Reading a nanobody interface on plastocyanin, one replacement at a time

What does the binder cover on its target? The target is plastocyanin from Lutimaribacter, one of a family of small copper proteins that carry electrons. The covered surface is made mostly of strands, with a few loop residues at its edge. One part is acidic, with Glu23, Glu25, Glu74 and Glu75. Beside it lie small or greasy residues, Ala27, Val29, Ala30, Val47 and Ala51, along with the aromatic rings of Tyr34 and Tyr49. Thr72, Gly73 and Asp53 complete the main contact area.

The target sequence is: MLRKTAAAALALGLISGSAYATEHEVAIVAGAFYPEITYVQPGDTVVIYNADDVPRKVFGDTFHFVTPNLHTGEEYTLTVTEGMPNEYFGKSFADDDSGESFGEGVTDAEQIADSDEDGKKMRGVLSFAPPPLDE

What sits on that surface at the outset? The binder is a nanobody, a single antibody domain that makes most of its contacts through three loops, CDR1, CDR2 and CDR3. Its residues are numbered by simple count along the chain.

The starting nanobody sequence is: QVQLQESGGGLVQAGGSLRLSCAASGYTSSILETGWYRQAPGKEREFVAAILRSGITVYADSVKGRFTISRDNAKNTVYLQMNSLKPEDTAVYYCAAIVRRSPRPVYWGQGTQVTVSS

In this design, Arg53 in CDR2 forms a salt bridge with the target's Glu25, and Arg100 in CDR3 forms salt bridges with Glu23 and Glu75. Leu32 and Glu33 in CDR1 lie against Tyr49, and Glu33 also hydrogen-bonds to it. Leu52 and Val58 in CDR2, Ile98 in CDR3 and Phe47 in the framework supply greasy contacts.

How far can the effects below be trusted? Structures and outcomes alike are computed by a prediction model, and no experiment has confirmed them.

What does V106I do, near the end of CDR3? This variant is predicted to destabilize the complex strongly, so the starting nanobody remains the best design so far. Val106 rests on the target's Thr72; the slightly larger Ile106 reaches both Thr72 and Asp53. The losses are elsewhere: Glu33 gives up its hydrogen bond and its contact with Tyr49, and Leu52 leaves Tyr34. Those distant losses may outweigh the small local gain.

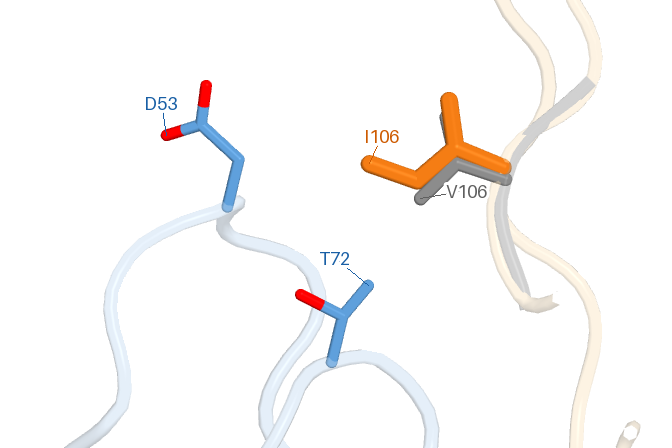
V106I, with the old side chain in gray, the new one in orange and the target's Asp53 and Thr72 in blue; the old binder is laid onto the new pose. These views use one predicted model apiece and draw its polar contacts as dashes; some don't hold up in repeat predictions, and the text doesn't count them.

What if L32R/E33S in CDR1 is combined with V106I? This variant is predicted to stabilize the complex, and all three replacements carry forward. Leu32 touched Glu25 and Tyr49; Arg32 keeps both contacts and adds salt bridges with Glu25 and Glu75. Ser33 still touches Tyr49 but lacks the old hydrogen bond, while Arg100 loses its hold on Glu75. A positive charge facing acidic residues is a likely source of the gain. Still, the CDR1 replacements arrive together, so their shares cannot be separated, and V106I did not help by itself.

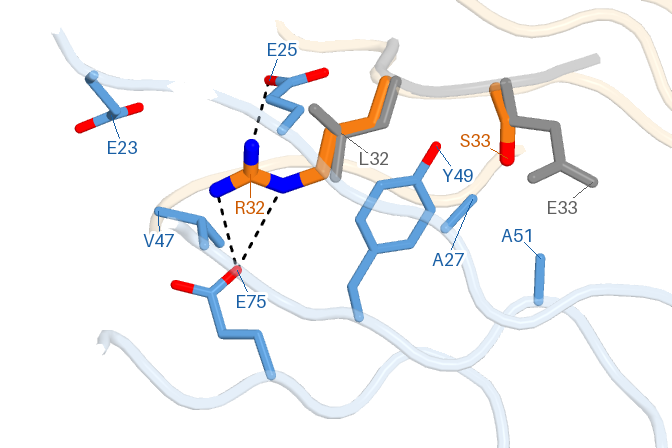
L32R and E33S in CDR1, with the target's Glu23, Glu25, Ala27, Val47, Tyr49, Ala51 and Glu75.

How does the new best design so far respond to R53H/I98V/P105H? The variant is predicted to destabilize the complex strongly, and none of the three is kept. Val98 holds the same neighbors as Ile98, namely Tyr49, Ala51 and Gly73. His105 even gains a hydrogen bond to the backbone of Gly73 and a contact with Glu74. His53, however, no longer has the salt bridge that Arg53 made with Glu25. Losing that charge pair is a plausible reason, though the three replacements were not tested apart.

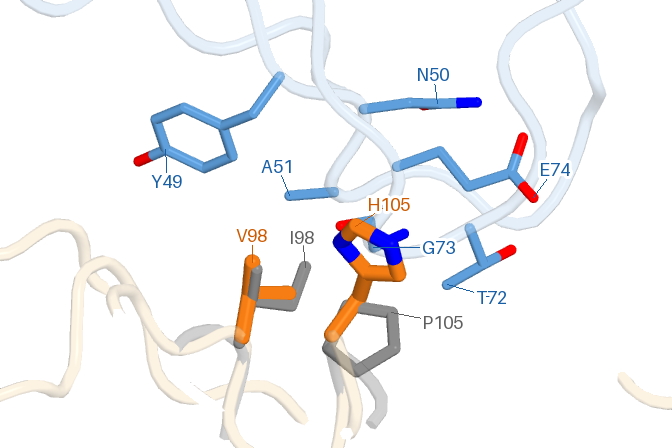
I98V and P105H in CDR3, with the target's Tyr49, Asn50, Ala51, Thr72, Gly73 and Glu74.

What follows from R32Y/L52F, which puts aromatic rings in CDR1 and CDR2? The complex is predicted to be strongly destabilized, and the best design so far stands. Arg32 had salt bridges with Glu25 and Glu75, and Leu52 lay against Ala27. The model cannot place either new side chain with confidence. Tyrosine carries no positive charge to answer the glutamates, which may explain part of the loss; the share due to Phe52 is unknown.

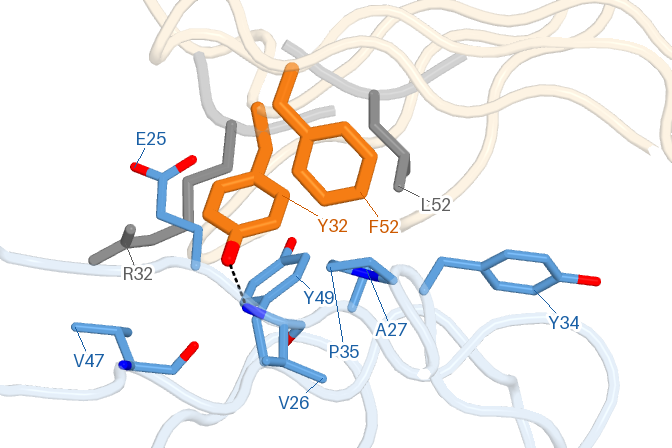
R32Y and L52F, with the target's Glu25, Val26, Ala27, Tyr34, Pro35, Val47 and Tyr49.

And S54P/V58N/P103S, spread over CDR2 and CDR3? This variant, too, is predicted to destabilize the complex strongly, and it is set aside. Residues 54 and 103 have no lasting contact with the target before or after. Val58 touched Val29 and Tyr34, whereas Asn58 keeps only Val29. Nearby, Arg53 loses its salt bridge with Glu25 and the backbone of Phe47 loses its hydrogen bond to Asp53, although Arg100 picks up Glu25. A polar Asn is probably a poorer match for the greasy spot, but the trio leaves the cause open.

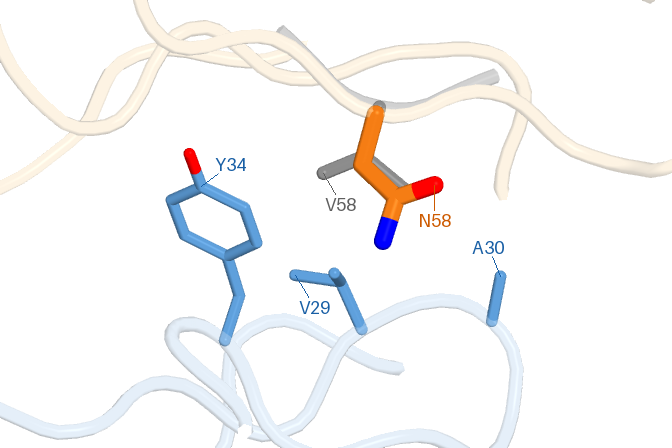
V58N in CDR2, with the target's Val29, Ala30 and Tyr34.

What does L52W/I98S do, enlarging one greasy side chain and shrinking another? It is predicted to destabilize the complex strongly, leaving the best design so far in place. Leu52 sat on Ala27, and Ile98 sat among Tyr49, Ala51 and Gly73. Neither Trp52 nor Ser98 is placed with confidence. Serine is small and polar, so it can offer little greasy surface at position 98; whether Trp52 also does harm cannot be told from this pair.

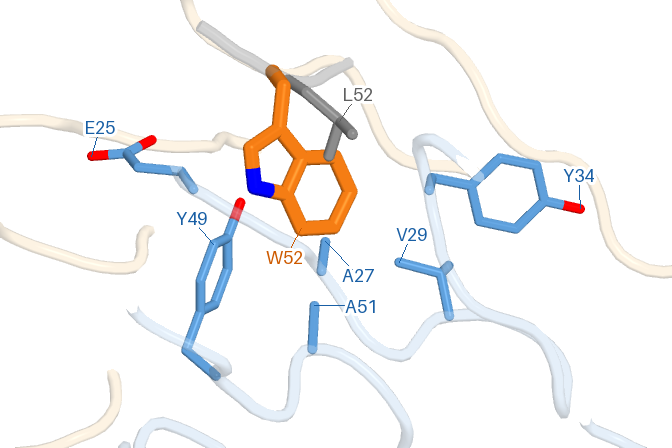
L52W in CDR2, laid onto the earlier design's pose, with the target's Glu25, Ala27, Val29, Tyr34, Tyr49 and Ala51.

Can position 52 take a positive charge, as in L52K alone? The variant is predicted to destabilize the complex strongly, and Leu52 stays. Leucine's contact is with Ala27, a small greasy residue, and the model finds no reliable position for Lys52. A charged side chain is likely a poor substitute for a greasy one here, even with acidic residues elsewhere on the surface. Because this replacement is made alone, the loss belongs to it.

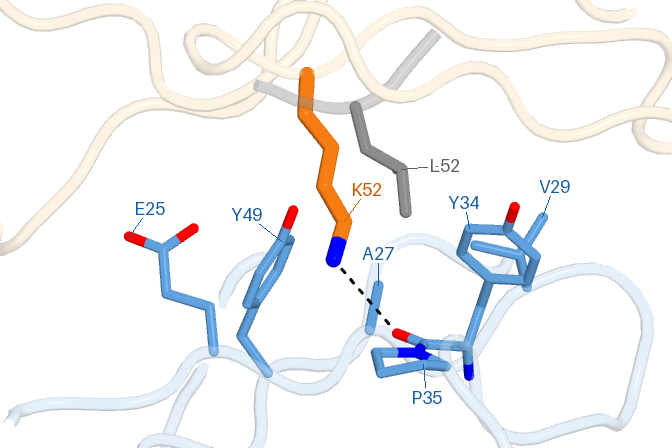
L52K in CDR2, with the target's Glu25, Ala27, Val29, Tyr34, Pro35 and Tyr49.

What does I98T do on its own in CDR3? It is predicted to destabilize the complex, plainly though less severely than L52K, and Ile98 is retained. Thr98 still touches Ala51 and Gly73 but loses Tyr49. The backbone of Phe47 also drops its hydrogen bond to Asp53, while the backbone of Arg32 gains one to Tyr49 and Ile106 gains contact with Thr72. Threonine is more polar than isoleucine, which probably weakens the greasy contact at this spot.

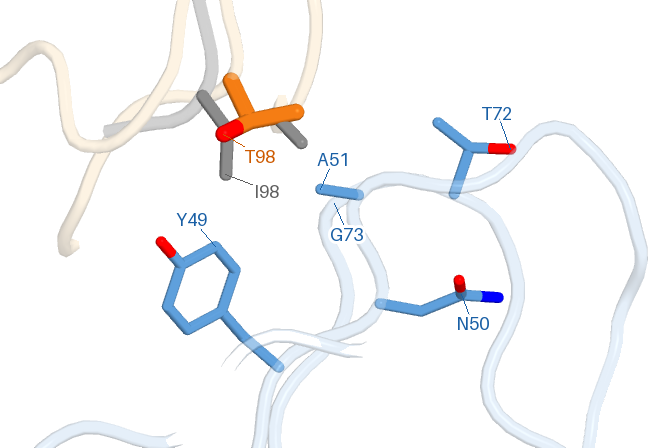
I98T in CDR3, with the target's Tyr49, Asn50, Ala51, Thr72 and Gly73.

How does S33G/A50G/I106P fare, touching all three loops? The complex is predicted to be strongly destabilized, and the best design so far does not change. Ser33 rested on Tyr49, but Gly33 only grazes it. Ala50 had a marginal contact with Val29, and Gly50 has none. Pro106 does sit on Thr72, more firmly than Ile106 did. Phe47 loses its backbone hydrogen bond to Asp53. Glycine has no side chain to fill space, a possible reason for the loss, but the three replacements cannot be told apart.

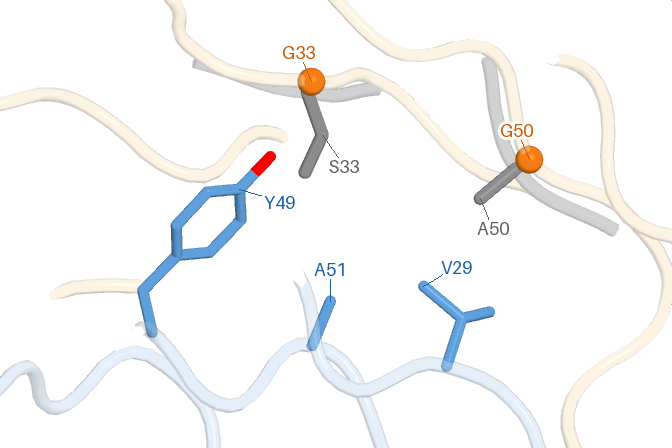
S33G and A50G, with the target's Val29, Tyr49 and Ala51.

What does P105T do in CDR3? This single replacement is predicted to stabilize the complex, and it joins the best design so far. Pro105 lay against Gly73; Thr105 instead uses its side chain to hydrogen-bond to the backbone of Gly73. Arg32 also gains a salt bridge with Glu23, and Ile106 reaches Gly73. The gain probably reflects threonine's polar side chain, which can form a hydrogen bond that proline's cannot.

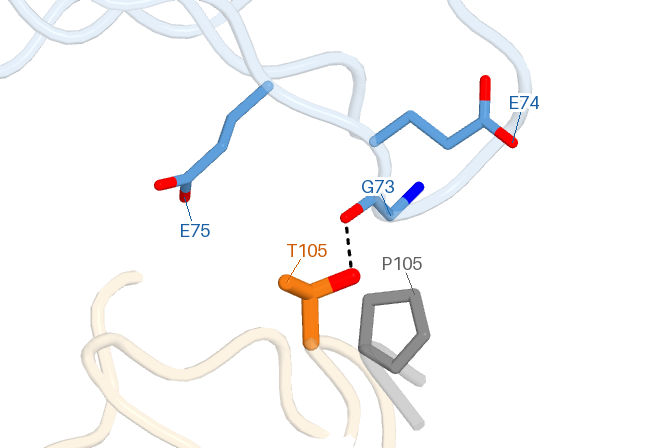
P105T in CDR3, with the target's Gly73, Glu74 and Glu75.

What if two arginines become uncharged, as in R32Q/R53T? The variant is predicted to destabilize the complex strongly, and both arginines stay. Arg32 had salt bridges with Glu23, Glu25 and Glu75, while Gln32 keeps only contact with Tyr49. Thr53 has just a faint contact with Glu25, where Arg53 made a salt bridge. The whole binding pose shifts as well. Losing two positive charges that face glutamates is the likely reason, though the pair does not show how much each matters.

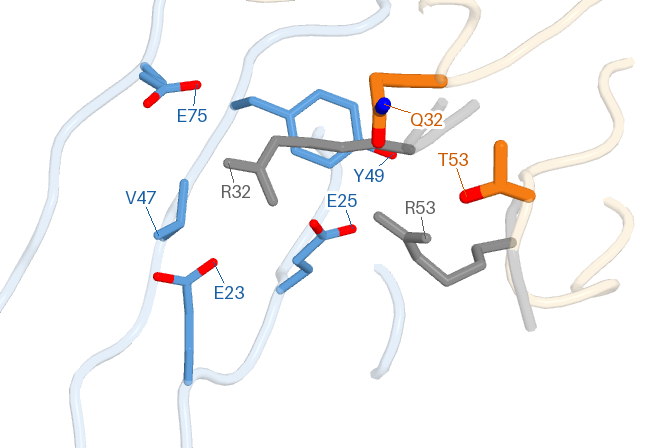
R32Q and R53T, with the target's Glu23, Glu25, Val47, Tyr49 and Glu75.

What of R100Q/I106L, both in CDR3? This variant is predicted to stabilize the complex, and both replacements carry forward. Arg100 had a salt bridge with Glu23; Gln100 has only a marginal contact with Glu25. Neighboring Arg101, itself unchanged, now forms the salt bridge with Glu23. Leu106 touches both Thr72 and Gly73, where Ile106 touched only Gly73, and Ile56 loses Tyr34. Arg101 may make up for the charge lost at position 100, but the credit cannot be divided between the two replacements.

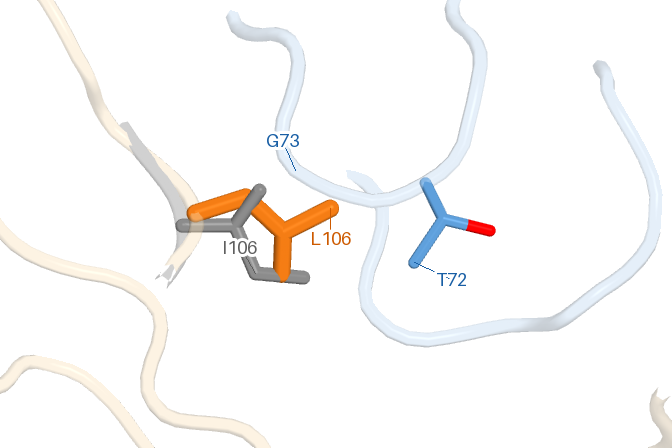
I106L in CDR3, with the target's Thr72 and Gly73.

How does this new best design so far take R32G/R53N/T105I? It is predicted to be strongly destabilized, so all three replacements are dropped. They remove the salt bridges of Arg32 with Glu23, Glu25 and Glu75, that of Arg53 with Glu25, and the hydrogen bond from Thr105 to the backbone of Gly73. None of the new side chains is placed with confidence. The loss of positive charge is again the likeliest reason, without proof of which position matters most.

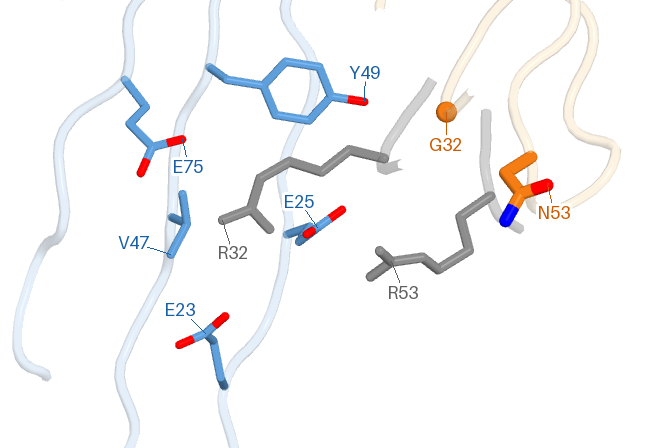
R32G and R53N, with the target's Glu23, Glu25, Val47, Tyr49 and Glu75.

And R32N by itself? This variant is predicted to destabilize the complex strongly, and Arg32 is kept. Arginine bridges three glutamates, Glu23, Glu25 and Glu75, and also touches Val47 and Tyr49. Asparagine is shorter and uncharged, and the model cannot settle its position. With nothing else replaced, the result points to Arg32 itself, most likely through its charge.

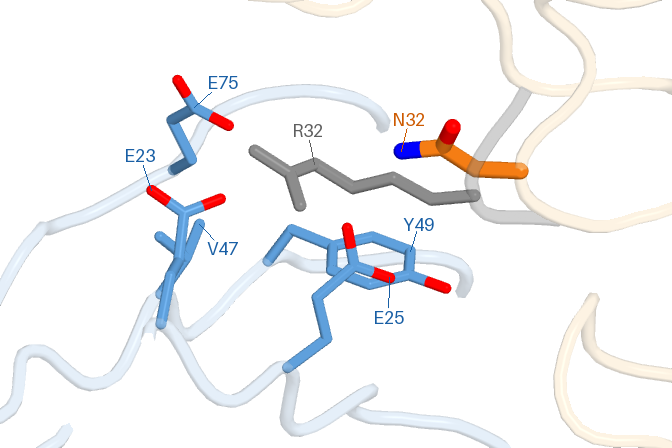
R32N in CDR1, with the target's Glu23, Glu25, Val47, Tyr49 and Glu75.

What happens with R101N/T105L in CDR3? The complex is predicted to be strongly destabilized, and the best design so far is unchanged. Asn101 loses the salt bridge with Glu23 and has no lasting contact. Leu105 rests on Gly73 but cannot make threonine's hydrogen bond to its backbone. Ile56 gains Tyr34 and Pro35, and Phe47 trades Asp53 for Ala30. The loss of two polar interactions is a reasonable explanation, with the balance between them unknown.

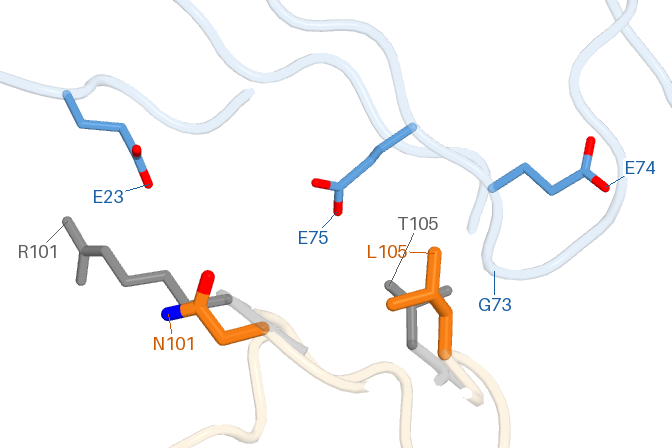
R101N and T105L in CDR3, with the target's Glu23, Gly73, Glu74 and Glu75.

What does V99Y do, placing a large aromatic ring in CDR3? It is predicted to destabilize the complex, and Val99 remains. Valine had only a marginal contact with Glu75, and Tyr99 has no lasting one. Ile56 even gains contact with Tyr34. These contacts do not explain the loss.

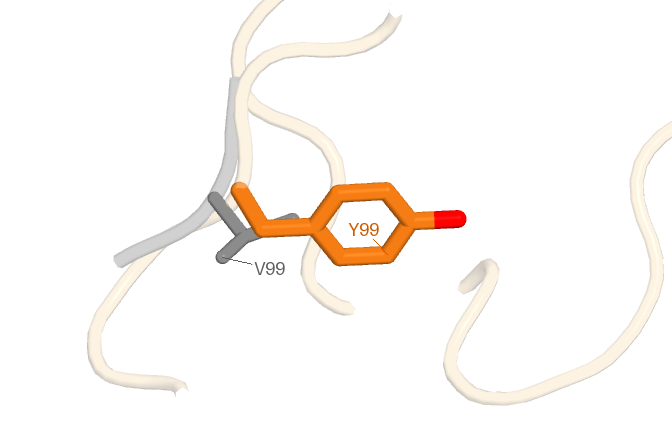
V99Y in CDR3, with no target residue close enough to be drawn.

What about S33I/Y59W/I98L, which changes three side chains in three loops? The variant is predicted to destabilize the complex, and none of its replacements is kept. Ile33 moves from Tyr49 to Ala51, Trp59 loses a marginal contact with Ala30, and Leu98 keeps all of Ile98's neighbors. The pose shifts, and Arg32 loses its salt bridge with Glu23. Leu52 and Ile56 gain Tyr34, and Phe47 gains Ala30. The weakened charge pairing may outweigh those greasy gains, but no single replacement can be blamed.

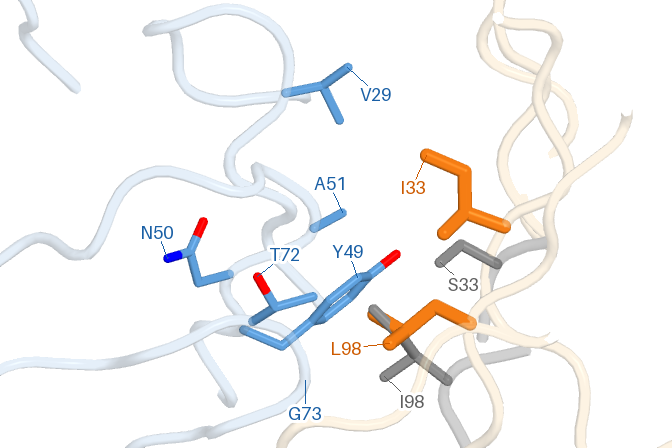
S33I and I98L, with the target's Val29, Tyr49, Asn50, Ala51, Thr72 and Gly73.

And Y59I/I98V/L106F? This variant is predicted to destabilize the complex, and the best design so far holds. Ile59 loses the faint contact with Ala30, Val98 loses Gly73, and Phe106 keeps Thr72 but not Gly73. Arg32 again gives up its salt bridge with Glu23, while its backbone gains a hydrogen bond to Tyr49. Less contact with Gly73 and a lost charge pair could both contribute; the trio does not separate them.

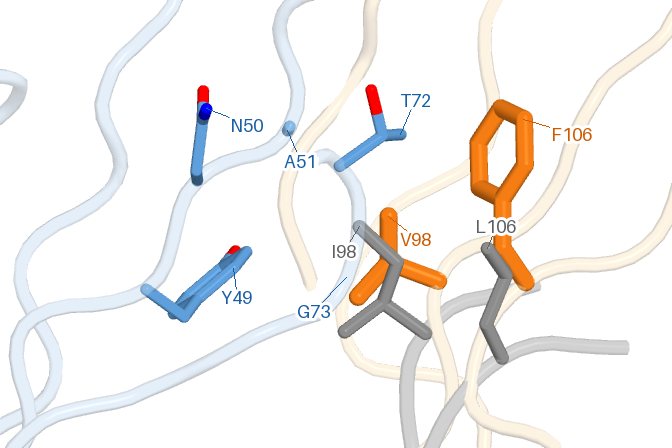
I98V and L106F in CDR3, with the target's Tyr49, Asn50, Ala51, Thr72 and Gly73.

Which design comes out best overall? It is the one carrying L32R/E33S/R100Q/P105T/V106L relative to the start, and it is predicted to stabilize the complex strongly by comparison.

The final nanobody sequence is: QVQLQESGGGLVQAGGSLRLSCAASGYTSSIRSTGWYRQAPGKEREFVAAILRSGITVYADSVKGRFTISRDNAKNTVYLQMNSLKPEDTAVYYCAAIVQRSPRTLYWGQGTQVTVSS

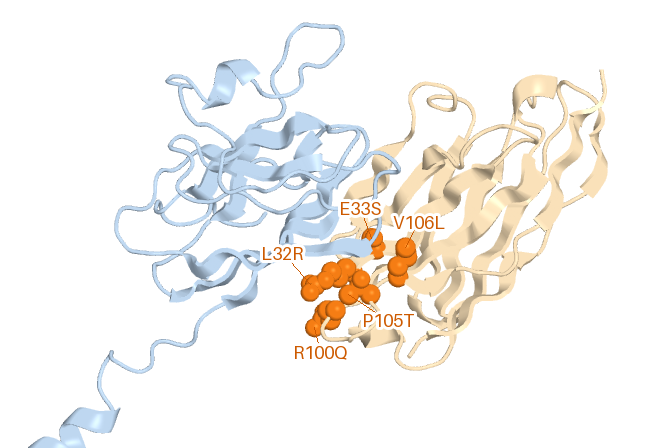
The whole final complex, with the target in pale blue, the binder in pale orange and the side chains that differ from the start as orange spheres.

What, then, does this target want from a binder? Above all, the predictions favor positive charge facing its glutamates. Arg32 is the clearest case: Tyr, Gln, Gly and Asn all accompany strong predicted losses, and Asn does so alone. Arg53 and Arg101 appear to serve the same end, though they were replaced only alongside other residues. An acidic side chain facing this patch would be expected to suit it poorly.

Where does the surface prefer grease? Beside Ala27, the predictions favor Leu52. Lys fails there by itself, and Phe and Trp fail in company. Among Tyr49, Ala51 and Gly73, they favor Ile98. Thr is worse alone, while Val, Leu and Ser appear only in losing combinations, so they are less surely excluded. Val58 seems to suit Val29 and Tyr34, on the strength of one mixed variant.

What suits the edge near Thr72 and Gly73? Thr105 is favored over Pro105 in a direct comparison, probably for its hydrogen bond to the backbone of Gly73. His, Ile and Leu at that position occur only in losing groups. Leu106 is part of the best design, but it arrived with R100Q, so its own value is unproven. Ser33 likewise arrived in company, and both Gly and Ile there belong to losing groups.

What is best avoided? The predictions advise against giving up the arginines that face the glutamates, putting a charge at position 52, making position 98 more polar, or placing Tyr at position 99. They also suggest checking the whole interface after each replacement, since a better local contact can come with losses elsewhere, as V106I shows.